Editing a minibinder against RusA

The target is endodeoxyribonuclease RusA from Cellulosilyticum.

Target sequence: MAIRFTVPGEPKGKARPRVFNQGGKSHAMTPQDTLSYESLVKWVFTNTMEARKLQGEIEAKIVAMYPIPKAMTKKNRQLIDEGKLHPTKKPDLDNVAKIILDSLNKVAFDDDSQVTRLIVEKHFSDNPRVEVTLIERFEKK

Starting binder sequence: DEFEEQARKAAESLRKIIKEKRKYYSPSQLISMLKQLRELFEARAKRTSSKDRRKKFERMIKVAEELLAEVEEAKKKQ

The two are predicted to dock like this:
Amino acid sequence: MAIRFTVPGEPKGKARPRVFNQGGKSHAMTPQDTLSYESLVKWVFTNTMEARKLQGEIEAKIVAMYPIPKAMTKKNRQLIDEGKLHPTKKPDLDNVAKIILDSLNKVAFDDDSQVTRLIVEKHFSDNPRVEVTLIERFEKK
Amino acid sequence: DEFEEQARKAAESLRKIIKEKRKYYSPSQLISMLKQLRELFEARAKRTSSKDRRKKFERMIKVAEELLAEVEEAKKKQ
């Protein structure tokens, strides 16, 4: 059984608090930003899925769709359309995977230890989002 | 009755989530997110055979459209 859903908006990553002495220059997400994104992930799953909580081994695929920079050249835009050019900017994929899986803990599954295969990819898109696919394996016990 | 309460709570929680996100996201980012949510609910409303779930998704579409109008209005005033 495969469950697919989309978290709208630019990919976010699990943020860690950092101490800065530079007058509020930019930073990682605050704890409240993290809680807000996690709430959205939970909300989307809970309110758009008809699936029950997954109990078996899980393969998770997380595809992070990053916005295309407005100053992108026509050549680079064509490479994006052909699937040949990928984002090399933050958030890092490990942090994206962490916030998605943390958000689904106790919601889509009991513990993310059930995830035995994790696939995480970066792509550019005109429609920034995170696409999540969960494949439940109920092999013989 | 139980269905109406669940649908009302879901709509209320969406409004709270979007209100909180206004603190961290630009109007353009919020508009993009709300359009994606509307598309998601539209797809779910089409696919479900449940009359109750269809009504829930239709309520969510309406809430997304209301929030979208609010964010666009606020953007124009700035």

Nothing here was measured in a lab: every structure and outcome is a computed prediction.

Step 1. True or false: Ile17Val/Glu58Lys strengthens predicted binding. The binder's Ile17, in helix 1, packs against target Leu40 and Trp43; its Glu58, in helix 3, makes no steady contact.

Result: True, predicted binding improves, and this becomes the working design. Val17 keeps only the Trp43 contact, Lys58 stays clear of the target, and binder Tyr24 gains contact with target Ser36. A smaller side chain may let helix 1 settle differently, but neither edit can be credited alone.

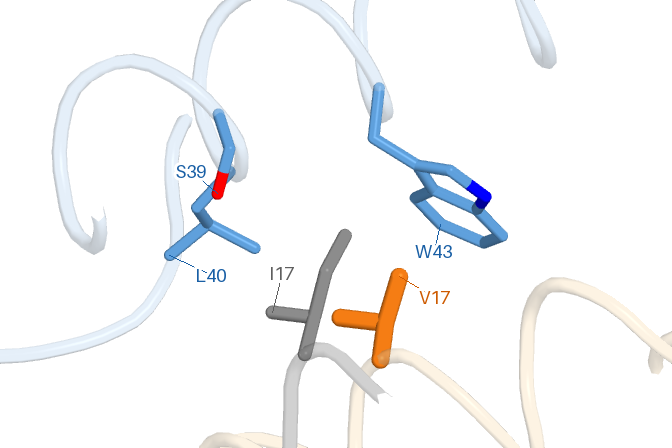
Ile17Val near target Ser39, Leu40 and Trp43, with the old side chain gray, the new one orange and target residues blue. Throughout, dashed lines are the polar contacts of just the one model drawn; the discussion ignores those that don't recur across predictions.

Step 2. True or false: Gln29Tyr weakens predicted binding. The binder's Gln29, in helix 2, hydrogen-bonds to target Glu10.

Result: True, predicted binding is far weaker, with no reliable placement on the target. A bulky ring probably cannot reproduce the flexible amide's hydrogen bond.

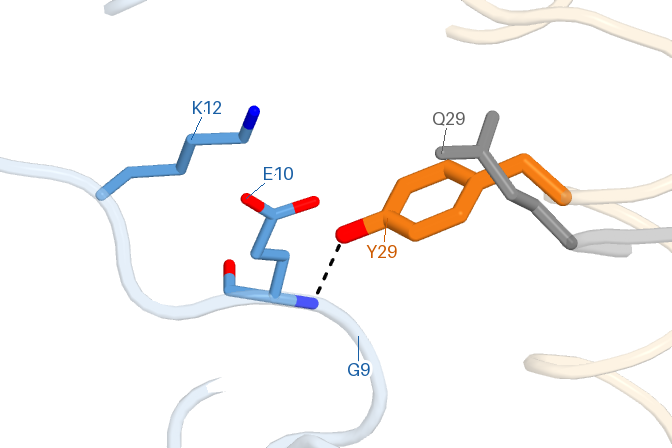
Gln29Tyr near target Gly9, Glu10 and Lys12.

Step 3. What is the expected outcome of Leu14Phe? The binder's Leu14, in helix 1, rests against target Trp43.

Result: Probably improved binding, and the edit is kept. Phe14 still meets Trp43, which binder Leu37 now reaches too. An aromatic ring likely fits the broad tryptophan surface better.

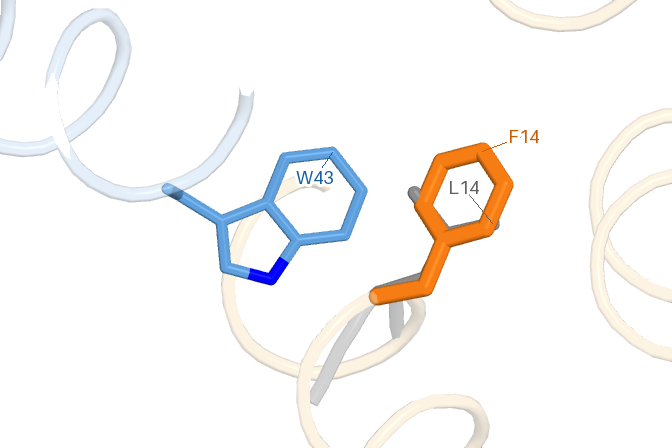
Leu14Phe beside target Trp43.

Step 4. Does Lys21Pro make a better or a worse binder in the predictions? The binder's Lys21, in helix 1, hydrogen-bonds to target Ser36 and lies against target Leu40.

Result: A far worse predicted binder, with no convincing docked position. Proline cannot donate those hydrogen bonds and probably distorts the helix.

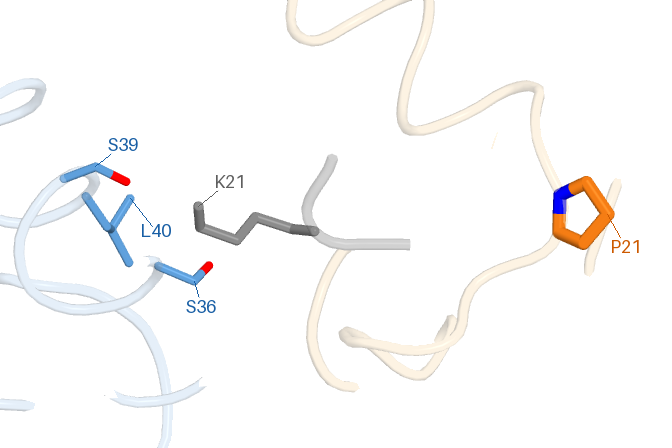
Lys21Pro, laid onto the earlier design's pose, near target Ser36, Ser39 and Leu40.

Step 5. Does Phe14Gln improve predicted binding, or is it a liability? The binder's Phe14 sits against target Trp43.

Result: It's a major predicted liability, leaving the binding mode uncertain. Since leucine serves here and phenylalanine does better, the position seems to need a hydrophobic side chain.

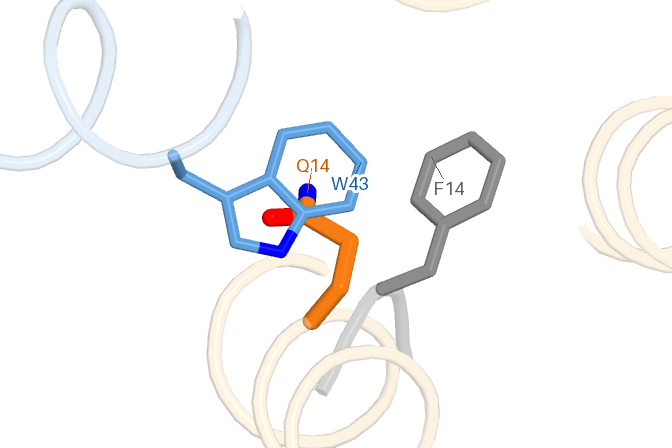
Phe14Gln, laid onto the earlier design's pose, beside target Trp43.

Step 6. Choose one label for the predicted effect of Ala10Glu: beneficial, detrimental or neutral. The binder's Ala10, in helix 1, only grazes target Trp43 and Asn47.

Result: Strongly detrimental, with no dependable complex predicted. There may be too little room for a longer, charged side chain.

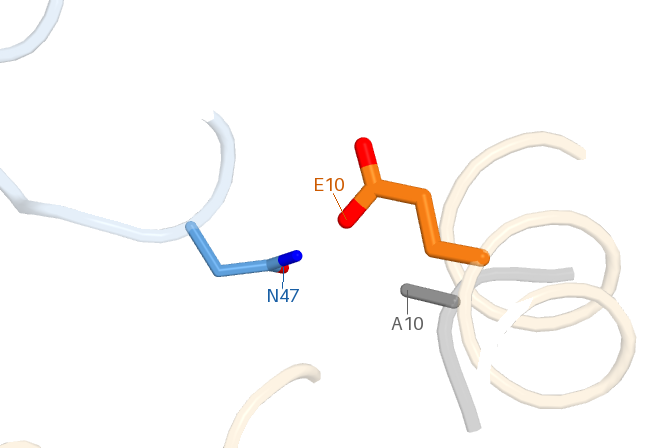
Ala10Glu near target Asn47.

Step 7. True or false: Leu37Phe strengthens predicted binding. The binder's Leu37, in helix 2, touches target Pro8 and Trp43.

Result: True, predicted binding improves, and the edit joins the working design. Phe37 keeps both contacts and adds target Leu40 and Val44. The larger ring appears to fill this hydrophobic patch more completely.

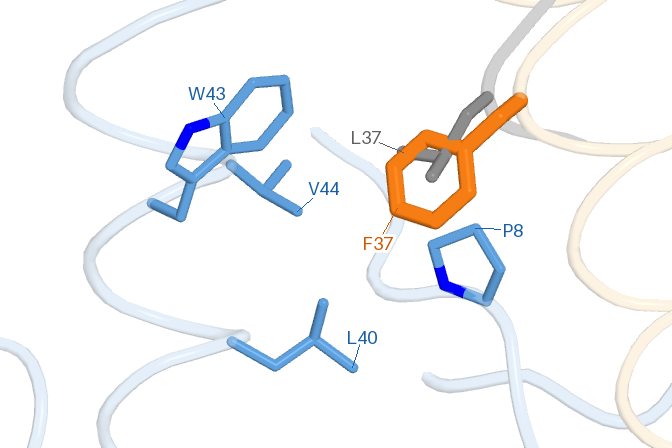
Leu37Phe among target Pro8, Leu40, Trp43 and Val44.

Step 8. True or false: Tyr25Phe weakens predicted binding. The binder's Tyr25, in the loop after helix 1, lies against target Lys12.

Result: True, predicted binding becomes much weaker. Phe25 still touches Lys12, so the contacts do not explain the drop, although the missing hydroxyl seems to matter.

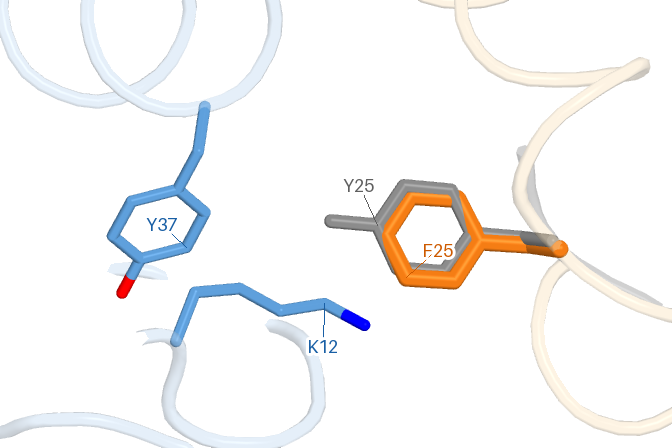
Tyr25Phe near target Lys12 and Tyr37.

Step 9. What is the expected outcome of Tyr24Phe? The binder's Tyr24, late in helix 1, packs against target Gln32, Asp33 and Ser36.

Result: Probably unchanged binding, and the working design retains tyrosine. Phe24 touches the same residues, suggesting that the ring does the work here.

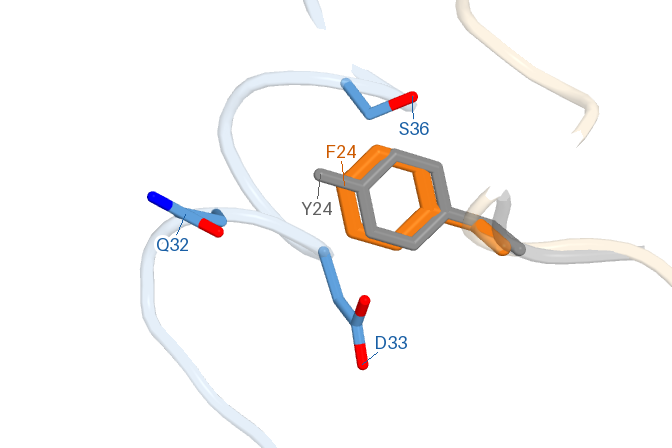
Tyr24Phe near target Gln32, Asp33 and Ser36.

Step 10. Is Ala10His predicted to make a better or a worse binder? The binder's Ala10 just brushes target Trp43 and Asn47.

Result: A much worse predicted binder. His10 adds no firm contact, while binder Gln29 and Arg44 lose their hydrogen bonds to target Glu10 and Arg4. As with glutamate, extra bulk may keep the binder from seating properly.

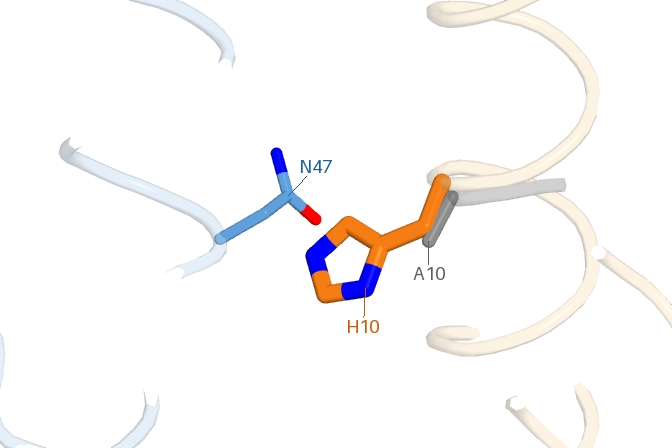
Ala10His near target Asn47.

Step 11. Does Gln36Ile help predicted binding, or is it a liability? The binder's Gln36, in helix 2, touches target Pro8, Asn127 and Arg129 and hydrogen-bonds to the backbone of target Pro128.

Result: It's a serious predicted liability. Ile36 reaches only Pro8, and the hydrogen bonds to target Glu10 and Arg4 also disappear. Isoleucine likely lacks the reach and polar tip this site needs.

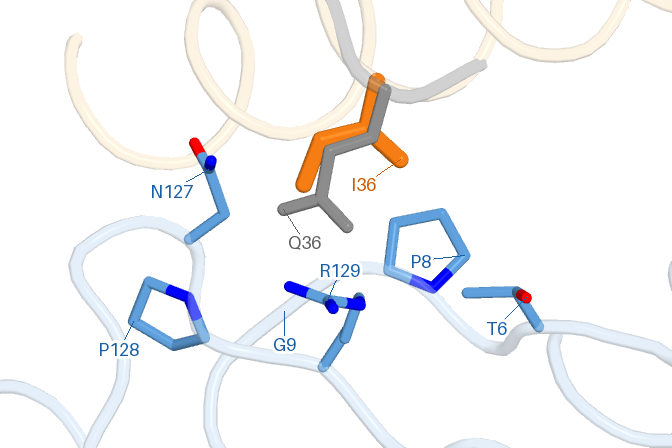
Gln36Ile near target Thr6, Pro8, Gly9, Asn127, Pro128 and Arg129.

Step 12. Label the predicted effect of Arg44Ile: beneficial, detrimental or neutral. The binder's Arg44, in helix 2, hydrogen-bonds to the backbone of target Arg4.

Result: Strongly detrimental in the prediction. Ile44 touches target Thr48 instead, and this packing apparently cannot replace a hydrogen bond to the target's strand.

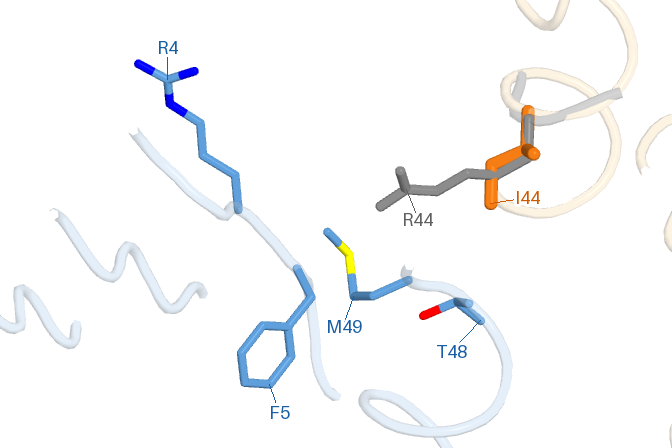
Arg44Ile near target Arg4, Phe5, Thr48 and Met49.

Step 13. True or false: Gln29Phe strengthens predicted binding. The binder's Gln29 forms a hydrogen bond with target Glu10.

Result: False; predicted binding gets far weaker, and no trustworthy arrangement emerges. Rings with and without a hydroxyl both fare poorly, suggesting a need for a slimmer polar side chain.

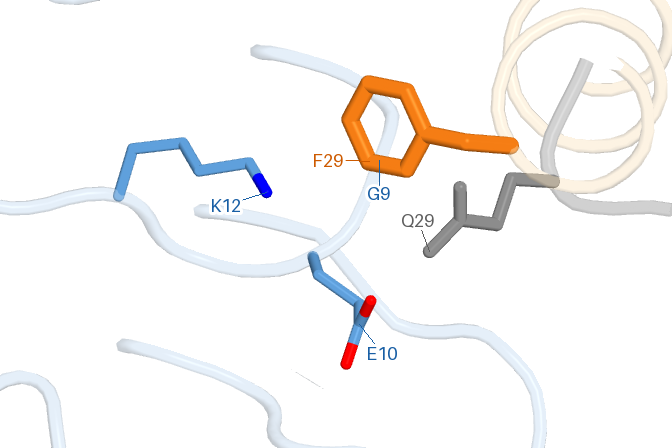
Gln29Phe near target Gly9, Glu10 and Lys12.

Step 14. True or false: Leu40Ile weakens predicted binding. The binder's Leu40, in helix 2, makes only glancing contact with target Thr6.

Result: False, predicted binding strengthens, and the edit is carried forward. Ile40 packs against target Thr6 and Pro8, and binder Arg44 regains a hydrogen bond to the backbone of target Thr48. Branching nearer the backbone probably fits this strand better.

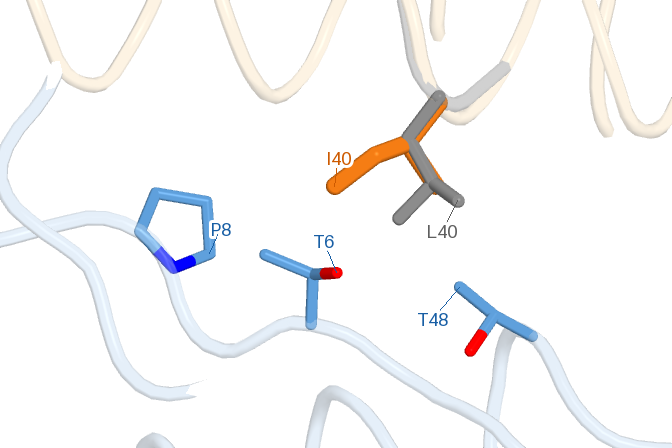
Leu40Ile near target Thr6, Pro8 and Thr48.

Step 15. What is the expected outcome of Tyr24Phe/Arg53Tyr? The binder's Tyr24 touches target Gln32, Asp33 and Ser36, and its Arg53, in helix 3, forms a salt bridge with target Glu50.

Result: Probably diminished binding. Phe24 keeps its contacts, but Tyr53 moves to target Met49, and binder Arg44 pairs with Glu50 instead. Because Tyr24Phe was neutral earlier, Arg53Tyr is the likelier cause.

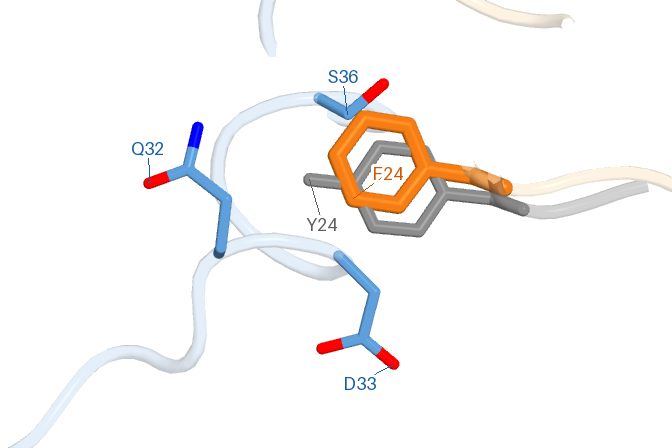
Tyr24Phe near target Gln32, Asp33 and Ser36.

Step 16. Does Arg53Tyr alone give a better or a worse predicted binder? The binder's Arg53 lies against target Glu50 and pairs with its charge.

Result: A far worse predicted binder. Tyr53 again touches Met49, no replacement salt bridge forms, and binder Glu20, Tyr24 and Tyr25 lose contacts. A positive partner for Glu50 seems important, which may explain the milder loss in step 15.

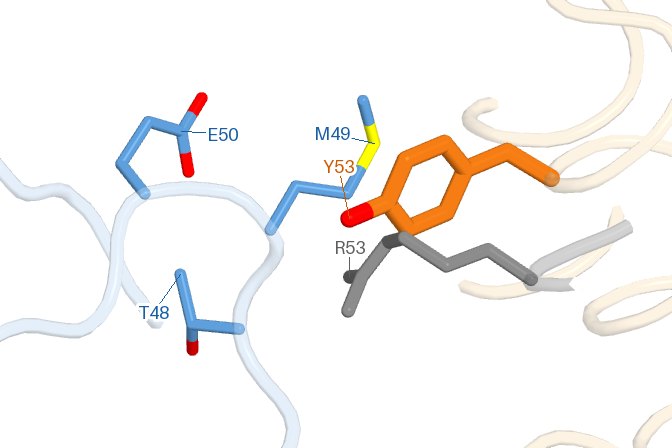
Arg53Tyr near target Thr48, Met49 and Glu50.

Step 17. Does Phe41Leu improve predicted binding, or is it a liability? The binder's Phe41, in helix 2, packs against target Trp43 and Thr48.

Result: It's a large predicted liability, with no credible bound position. Leucine is probably too small to span both residues.

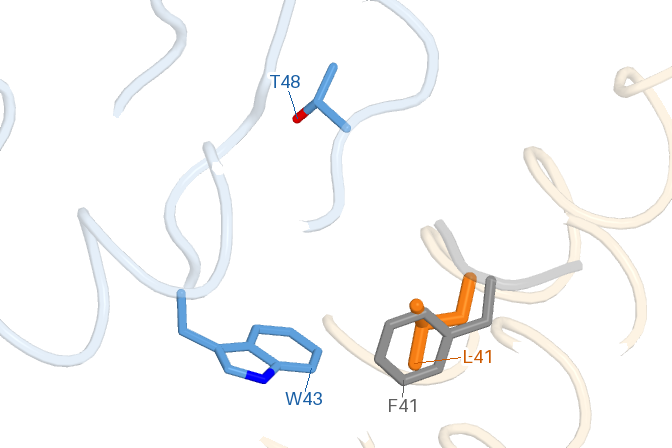
Phe41Leu near target Trp43 and Thr48.

The best design is the one from step 14, carrying Leu14Phe/Ile17Val/Leu37Phe/Leu40Ile/Glu58Lys. Its interface is confidently modelled, and its predicted binding is far better than the starting design's.

Final binder sequence: DEFEEQARKAAESFRKVIKEKRKYYSPSQLISMLKQFREIFEARAKRTSSKDRRKKFKRMIKVAEELLAEVEEAKKKQ

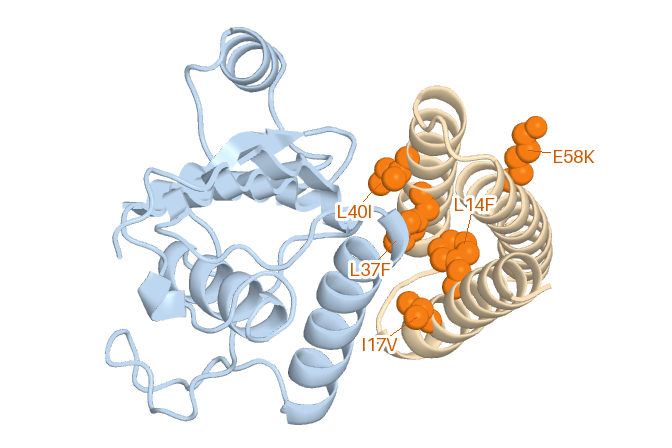
The final complex, with the target pale blue, the binder pale orange and side chains that differ from the start as orange spheres.

The predictions favor hydrophobic cover for target Trp43 and the nearby Pro8, Leu40, Val44 and Thr48. On the binder, that means phenylalanine at 14, 37 and 41, with isoleucine at 40 against target Thr6 and Pro8. Val17 fits too, though its own contribution is unresolved.

Around this patch, they favor long polar side chains on the binder: Lys21 for target Ser36, Gln29 for target Glu10, Gln36 and Arg44 for the target backbone at Pro128 and Arg4, and Arg53 for the charge of target Glu50. Binder position 24 accepts tyrosine or phenylalanine, while 25 prefers tyrosine. The changes they disfavor are added bulk at 10, a polar residue at 14, proline at 21, a smaller side chain at 41, and rings or hydrophobic side chains in place of those polar contacts.